Side-chain substitutions in an antibody Fv modelled against a Paenibacillus helix-turn-helix protein

A lysine on one helix of the target, an HTH cro/C1-type domain-containing protein from Paenibacillus, stands out at this site: aspartates, a tyrosine and a leucine of the starting antibody all converge on it. All structures and effects described here are predictions from modelling, and none has been tested by experiment.

Target sequence: MQKRRIIKSNLKELLIKNGIDQKALHKLTNVREATIGEMAKDENKTFSRESINAIIKALDIKSIEELISIVEESEDKNS

Starting Fv: VH: EVQLQQSGAELVKPGASVKLSCTASGFTFPYQFTHWVKQRPEQGLEWIGRILPSEGIIRYDPKFQGKATITADTSSNSAYLQVSSLTSEDTAVYYCARQSEGSGVMAYWGQGTSVTVSS VL: DIQMTQTTSSLSASLGDRVTISCRASQDDPQLVNWYQQKPDGTVKLLIYYDDDLASGVPSRFSGSGSGTDYSLTISNLEQEDVATYFCQQRSVYYATFGGGTKLEIK

Predicted starting complex, target first:
Amino acid sequence: MQKRRIIKSNLKELLIKNGIDQKALHKLTNVREATIGEMAKDENKTFSRESINAIIKALDIKSIEELISIVEESEDKNS
Amino acid sequence: EVQLQQSGAELVKPGASVKLSCTASGFTFPYQFTHWVKQRPEQGLEWIGRILPSEGIIRYDPKFQGKATITADTSSNSAYLQVSSLTSEDTAVYYCARQSEGSGVMAYWGQGTSVTVSS
Amino acid sequence: DIQMTQTTSSLSASLGDRVTISCRASQDDPQLVNWYQQKPDGTVKLLIYYDDDLASGVPSRFSGSGSGTDYSLTISNLEQEDVATYFCQQRSVYYATFGGGTKLEIK
């Protein structure tokens, strides 16, 4: 059986590790709070270049894998 | 209500170490950052570092790397600051401060602990 | 590292006055600025966070503003209890940095 690979947003974990809430990130990046909220829940449909660039700068991200990773789809998510 | 109770004043000799405590009452101690801040006599505030006990995440201002050690004990709801190799420059009041739930800012401050390094 | 400069170390004003305390960041990087009050007895209290948000329980005569490198705290209708030292504080993702403080006296 072959498990497919999917994208996971790690924004929630980054916010926790950096002690920065969603309101703070919004003010630092001008990314809409709704977009930040969706990214933190791993429910966003798209990743805009402008939003990713702003978040990378605000959180001093050095590797895209810190923000967006490839994971194997779990059965719980695939229901 | 959140309260931070800090340990009592210290009179210590140069070259020694001191360990200061900050005990939180109330609630979510391991899930919020605790910060340490230094204030030398008649000077401003200097951020030393912070700890998130639930994740084991610790960060120091580079100025204090190797000088300060921040730890926490979740069973006693306490954070600690150890300052080593004491000199007269370490004579200061040391504050702990905690982030409020749902906010990334130092909303609650302890009363401060005075440390005097005397030769 | 970002340095925060409060060029005015001491400020004297009258009861009822409106005063502005300034704070400048050394770099035009994204940052959020908080403001703290330290009473003469050493008690420290958050006043303003994230540039312009008023902390819980703080009178509305306190306000914050700023963007880029220039930030300010405004105190309107000064009262005797406002005698204190005021610190700005920025935070990056890694560090926090305080300004040198501005001591406010009432004359």

Heavy- and light-chain residues carry the prefixes H: and L:, and target residues carry none. Numbering is sequential along each chain and follows no antibody scheme. The central lysine is K27, which shares its helix with K23, A24 and L28. The light chain covers this face and reaches L59 and D60, while the heavy chain lies over K17, N18 and G19. Each mutant is made from and compared with the reference, the best design up to that point.

(1) G to R at position H:102 with Y to M at position L:50 is flagged as probably binding far more loosely than the reference. L:Y50, in CDR-L2, hydrogen-bonds to D21 and lies across D21, K23, A24 and K27. Methionine keeps the helix contacts but has no hydroxyl and loses D21, a plausible cost. H:R102, like the glycine, only grazes D21.

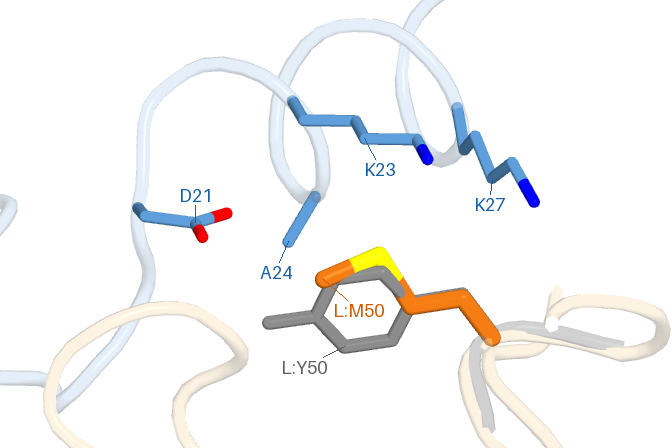
Y to M at position L:50 beside D21, K23, A24 and K27, with the old side chain gray, the new one orange and target residues blue. Throughout, dashed lines are the polar contacts of just the one model drawn; a bond that most other predictions lack is treated as absent in the text.

(2) Given I to D at position H:57 and P to E at position L:30, the model expects greatly diminished binding. H:I57, in CDR-H2, rests against K17, which the aspartate hardly reaches despite its opposite charge. L:E30 gains a salt bridge with K57, but H:R50 loses its hydrogen bond to the N18 backbone and L:R91 its bond to that of G19. The new ion pair apparently cannot offset these losses.

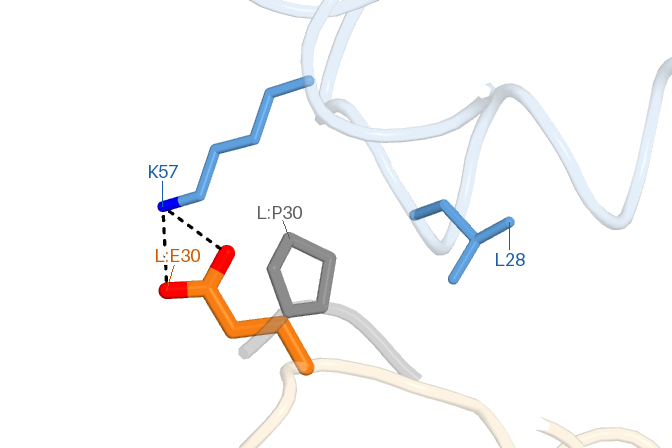
P to E at position L:30, with L28 and K57.

(3) If V to D at position L:93 and Y to G at position L:94 go ahead, the reference is predicted to remain the better binder. These CDR-L3 residues hold one edge of the site, the valine against L59 and the tyrosine hydrogen-bonded to D60. Neither replacement keeps a steady contact: aspartate suits a leucine surface poorly, and glycine has no side chain to offer.

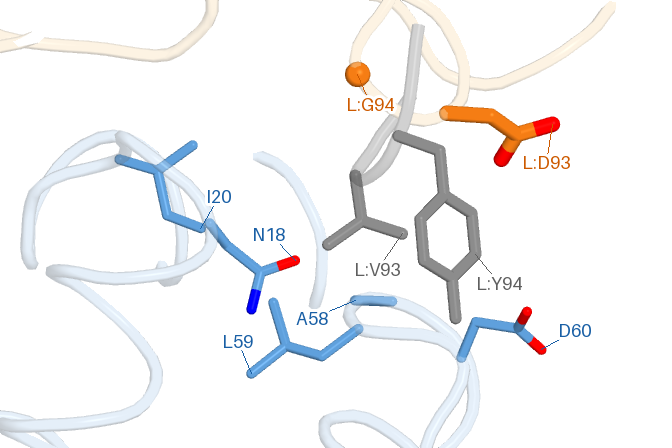
V to D at position L:93 and Y to G at position L:94, near L59 and D60.

(4) For the mutant with F to L at position H:33 and V to P at position L:93, predicted affinity falls. The H:F33 ring, in CDR-H1, covers N18 and G19, whereas leucine merely brushes G19. Proline still meets L59, but neighbouring L:Y94 loses its hydrogen bond to D60, perhaps because the loop is more constrained.

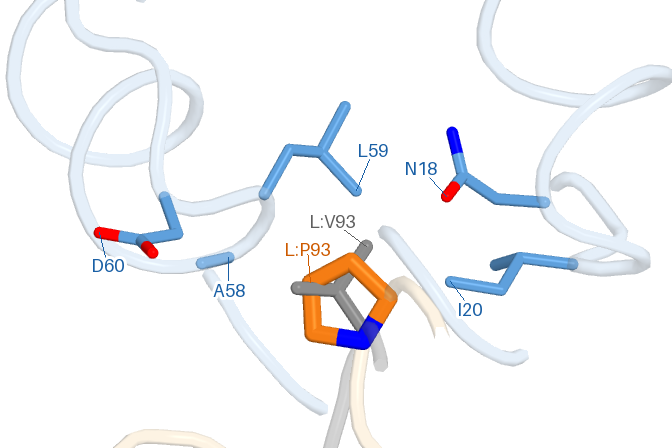
V to P at position L:93, near N18, L59 and D60.

(5) There is reason to expect that G to Q at position H:104 with Y to I at position L:94 makes binding weaker. H:Q104, in CDR-H3, gains a main-chain hydrogen bond with G19. Isoleucine stays against D60 but cannot replace the tyrosine's hydrogen bond, which may be the greater change.

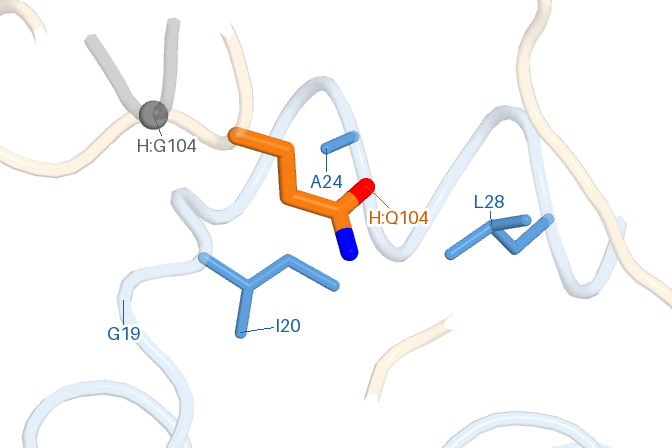
G to Q at position H:104, with G19, I20, A24 and L28.

(6) With G to R at position H:104 and D to V at position L:53, computed affinity decreases sharply. Arginine adds packing on G19 and I20. Valine, however, gives up the salt bridges of L:D53 with K23 and K27 and scarcely touches K23, leaving this positive patch with less countercharge.

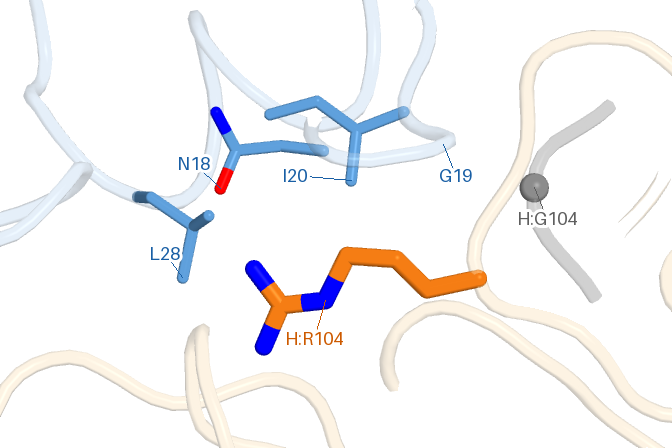
G to R at position H:104, with N18, G19, I20 and L28.

(7) F to I at position H:33 with D to T at position L:52 is flagged as probably looser in binding than the reference. Isoleucine, like leucine earlier, gives up most of the ring's contact with N18 and G19. Neutral threonine loses the salt bridge to K27, and L:D53 also lets go of that lysine. A new hydrogen bond from H:Q99 to the G19 backbone seems insufficient compensation.

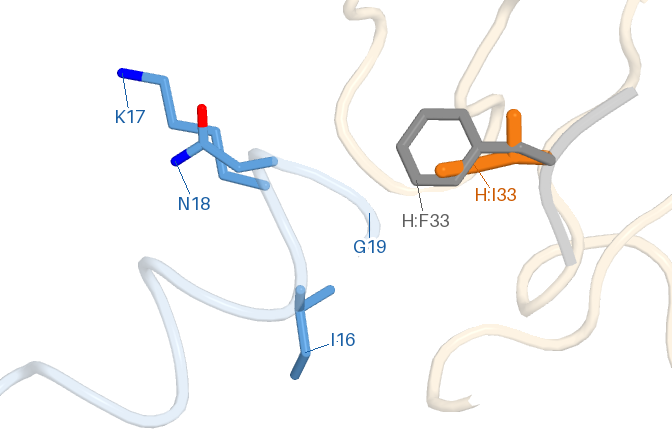
F to I at position H:33, with K17, N18 and G19.

(8) Given Y to W at position L:50 and V to T at position L:93, the model expects diminished binding. Tryptophan covers K23, A24 and K27 but loses the hydrogen bonds to D21 and K27, so a larger ring appears no substitute for tyrosine. Threonine keeps L59 and adds N18. CDR-H3 gains hydrogen bonds to G19 and D21, while H:F33 leaves N18, L:D53 leaves K23 and L:R91 loses its bond to G19.

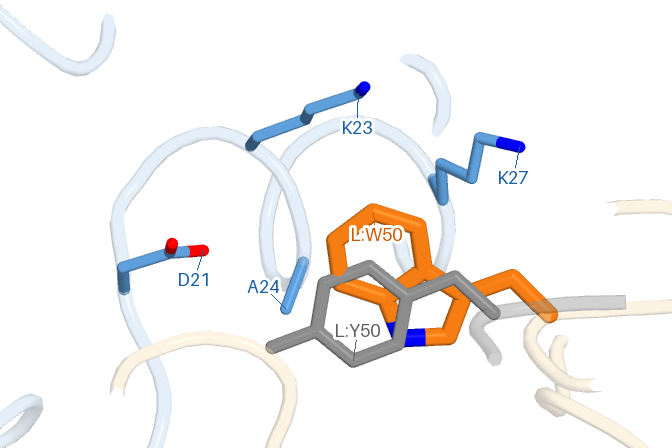
Y to W at position L:50, with D21, K23, A24 and K27.

(9) If G to R at position H:104 and R to M at position L:91 go ahead, the mutant is predicted roughly to match the reference, which is retained. Methionine loses the hydrogen bonds of L:R91 to the N18 and G19 backbone, while H:R104 settles against G19, I20 and D21. The gain may balance the loss. Since H:R104 is tolerated here, suspicion in mutant 6 falls mainly on the loss of L:D53.

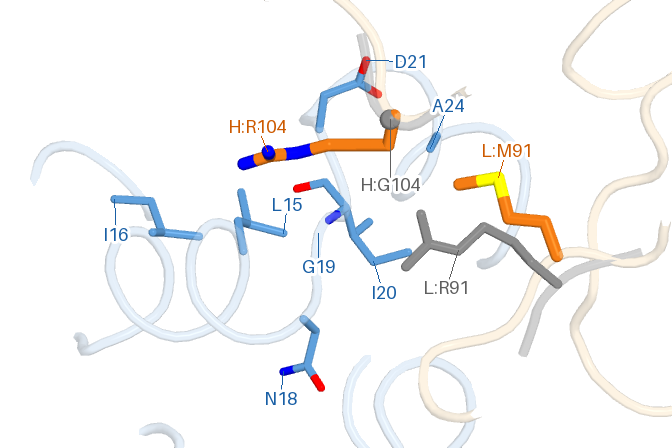
G to R at position H:104 and R to M at position L:91, around N18, G19, I20 and D21.

(10) For the mutant with L to P at position H:52 and Y to T at position L:50, predicted affinity falls. Proline loses a faint contact with I16. The short threonine keeps K23 and K27 but reaches neither D21 nor A24. The pose shifts: L:D51 pairs with K27 in place of L:D52 and L:D53, and H:I57 leaves K17. The tyrosine may therefore help to position the antibody.

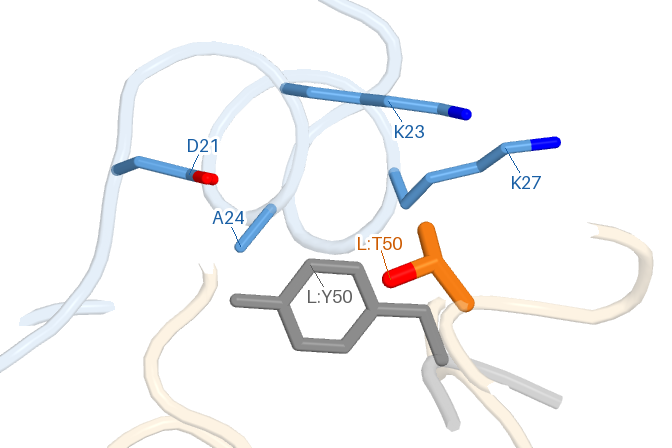
Y to T at position L:50, with D21, K23, A24 and K27.

(11) There is reason to expect that Q to H at position H:99 with P to H at position L:30 makes binding stronger. The original residues only skim G19 and L28, respectively. H:H99 now rests on G19, and L:H30, in CDR-L1, packs against L28 and hydrogen-bonds to its backbone. Compact polar rings seem to suit these loosely filled spots, although their contributions cannot be separated. This mutant becomes the reference.

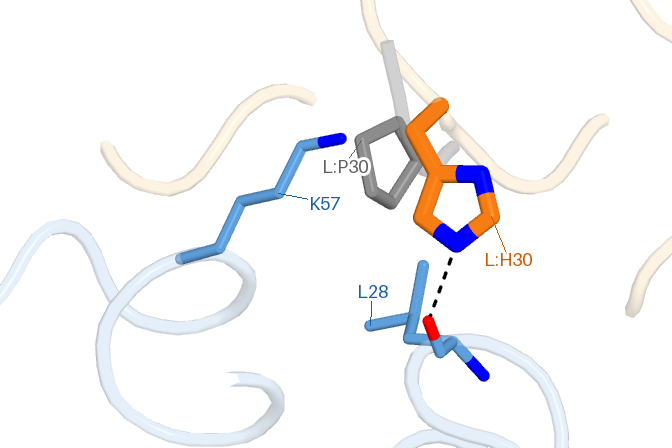
P to H at position L:30, with L28 and K57.

(12) With G to A at position H:104 and Y to K at position L:94, computed affinity decreases. Alanine keeps the backbone hydrogen bond that H:G104 now makes to D21 and adds packing on I20 and D21. Lysine trades the tyrosine's packing and hydrogen bond for a salt bridge with D60, and L:R91 loses its bond to N18. Charge complementarity alone seems not to replace the ring.

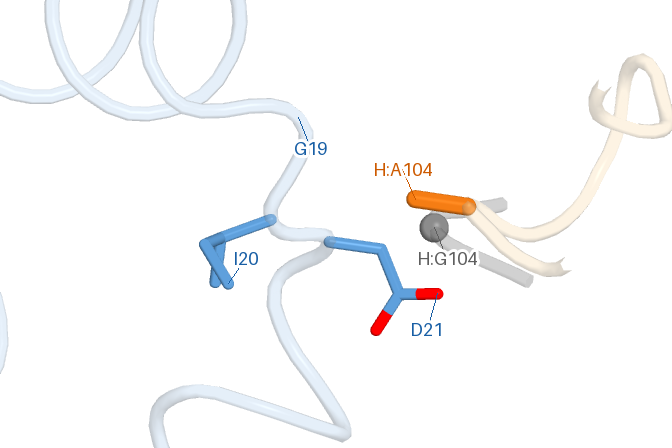
G to A at position H:104, with G19, I20 and D21.

(13) G to D at position H:102 with L to S at position L:32 is flagged as probably binding far more loosely than the reference. No reliable pose emerges, so the new contacts are unknown. L:L32 normally lies against A24, K27 and L28, a largely nonpolar patch that a small polar serine would cover poorly. The aspartate might also be repelled by D21.

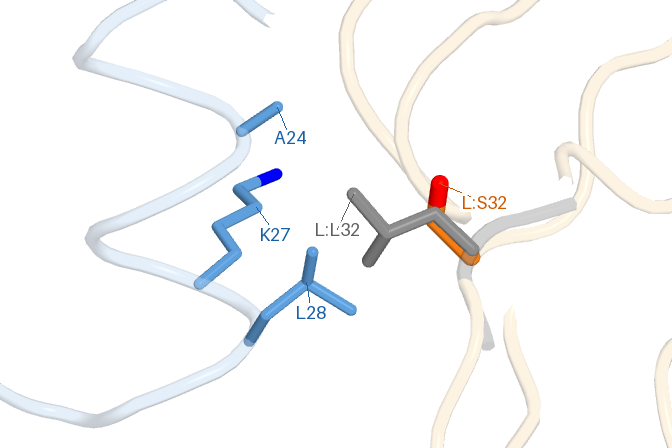
L to S at position L:32, laid onto the reference pose beside A24, K27 and L28.

(14) Given G to K at position H:102 and L to K at position L:32, the model expects greatly diminished binding. Again the complex cannot be placed with confidence. Lysine would bring a positive charge against the nonpolar patch and next to K27. Because H:102 changes in both this mutant and the previous one, the leucine's role is not isolated.

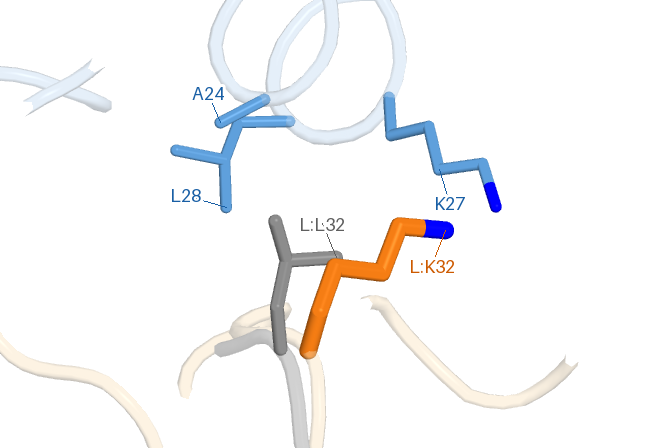
L to K at position L:32, laid onto the reference pose beside A24, K27 and L28.

(15) If E to D at position H:55 and D to L at position L:53 go ahead, the reference is predicted to be much the better binder. Neither acid at H:55 makes steady contact with the target. Leucine touches K23 but forfeits the salt bridges to K23 and K27. Together with mutant 6, this points to a need for negative charge at L:53.

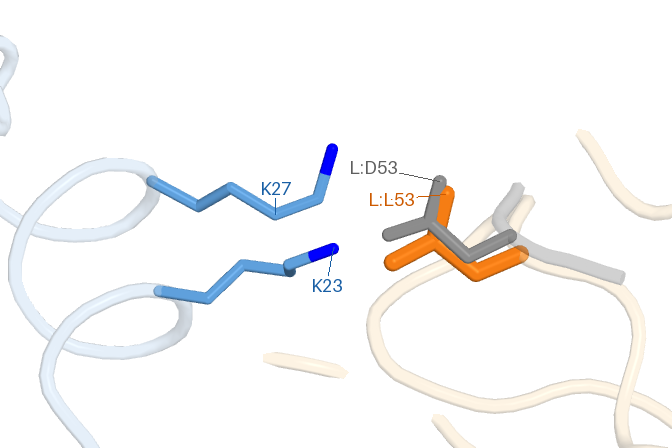
D to L at position L:53, with K23 and K27.

(16) For the mutant with F to R at position H:33 and G to A at position H:102, predicted affinity falls steeply. Arginine hydrogen-bonds to the backbone of I16 and K17 and keeps G19, but no longer covers N18, and L:Y94 loses its packing on D60. H:A102 only grazes D21. The contacts do not explain so large a drop, though every mutant lacking H:G102 fares very poorly, hinting that the loop needs glycine's flexibility.

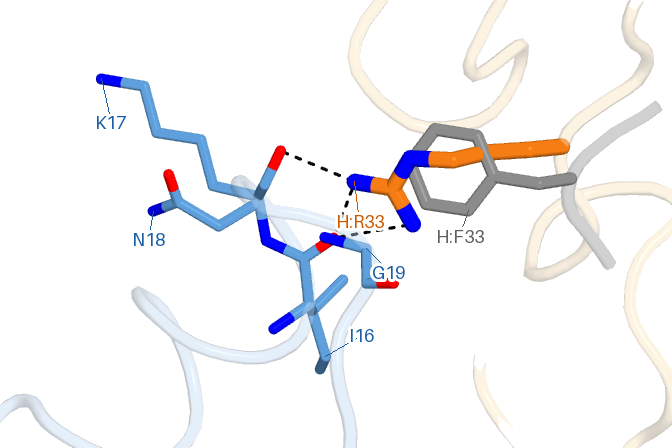
F to R at position H:33, with I16, K17, N18 and G19.

(17) There is reason to expect that H to Y at position L:30 with L to F at position L:32 makes binding much weaker. Tyrosine touches L28 and N30 but loses the hydrogen bond to the L28 backbone. Phenylalanine meets the same residues as leucine, yet L:Y50 disengages from K27 and H:G104 loses its bond to D21. The bulkier rings may disturb the fit, despite new contacts from L:D51, L:V93 and L:Y94.

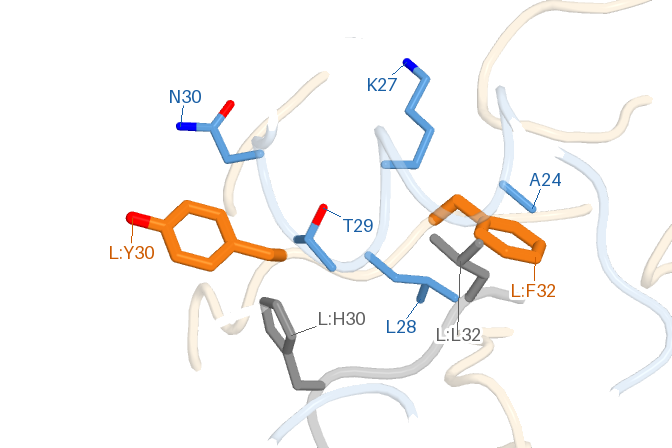
H to Y at position L:30 and L to F at position L:32, with A24, K27, L28 and N30.

(18) With E to R at position H:55 and I to V at position H:57, computed affinity increases. Where glutamate has no steady contact, arginine lies along E13 and I16 and forms a salt bridge with E13. Valine preserves the packing on K17. The charge reversal is the likelier source of the gain, though it is not tested alone. This mutant becomes the reference.

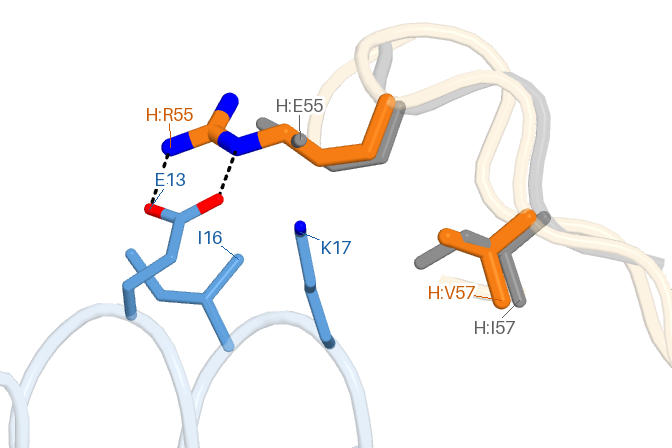
E to R at position H:55 and I to V at position H:57, with E13, I16 and K17.

Mutant 18 is the best design overall, with a confidently modelled interface and stronger predicted binding than the starting Fv. It carries H:R55, H:V57, H:H99 and L:H30, although L:H30 is not among the main contacts of the final model.

Final Fv: VH: EVQLQQSGAELVKPGASVKLSCTASGFTFPYQFTHWVKQRPEQGLEWIGRILPSRGVIRYDPKFQGKATITADTSSNSAYLQVSSLTSEDTAVYYCARHSEGSGVMAYWGQGTSVTVSS VL: DIQMTQTTSSLSASLGDRVTISCRASQDDHQLVNWYQQKPDGTVKLLIYYDDDLASGVPSRFSGSGSGTDYSLTISNLEQEDVATYFCQQRSVYYATFGGGTKLEIK

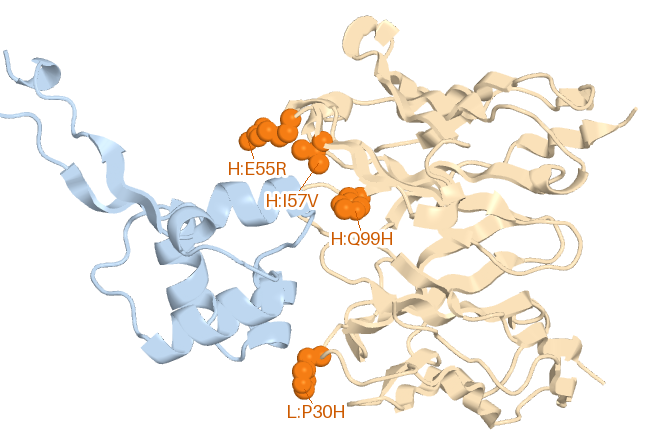
The final complex, with the target pale blue, the binder pale orange and side chains that differ from the start as orange spheres.

Because substitutions come in pairs, preferences at single positions remain inferences. Around K27, the predictions favor aspartates at L:52 and L:53, a tyrosine at L:50 that spans the helix and hydrogen-bonds to D21, and a medium-sized aliphatic side chain at L:32. Over N18 and G19 they favor phenylalanine at H:33 and histidine at H:99, with backbone hydrogen bonds from L:R91 that may be dispensable when H:R104 supplies packing. At the edges they favor arginine at H:55 for E13, a branched nonpolar residue at H:57 for K17, histidine at L:30 near L28, valine at L:93 for L59 and tyrosine at L:94 for D60. They argue against neutralizing the CDR-L2 aspartates, making L:32 polar, enlarging L:30 and L:32 together, replacing H:G102, and trading a well-seated aromatic ring for an isolated polar contact.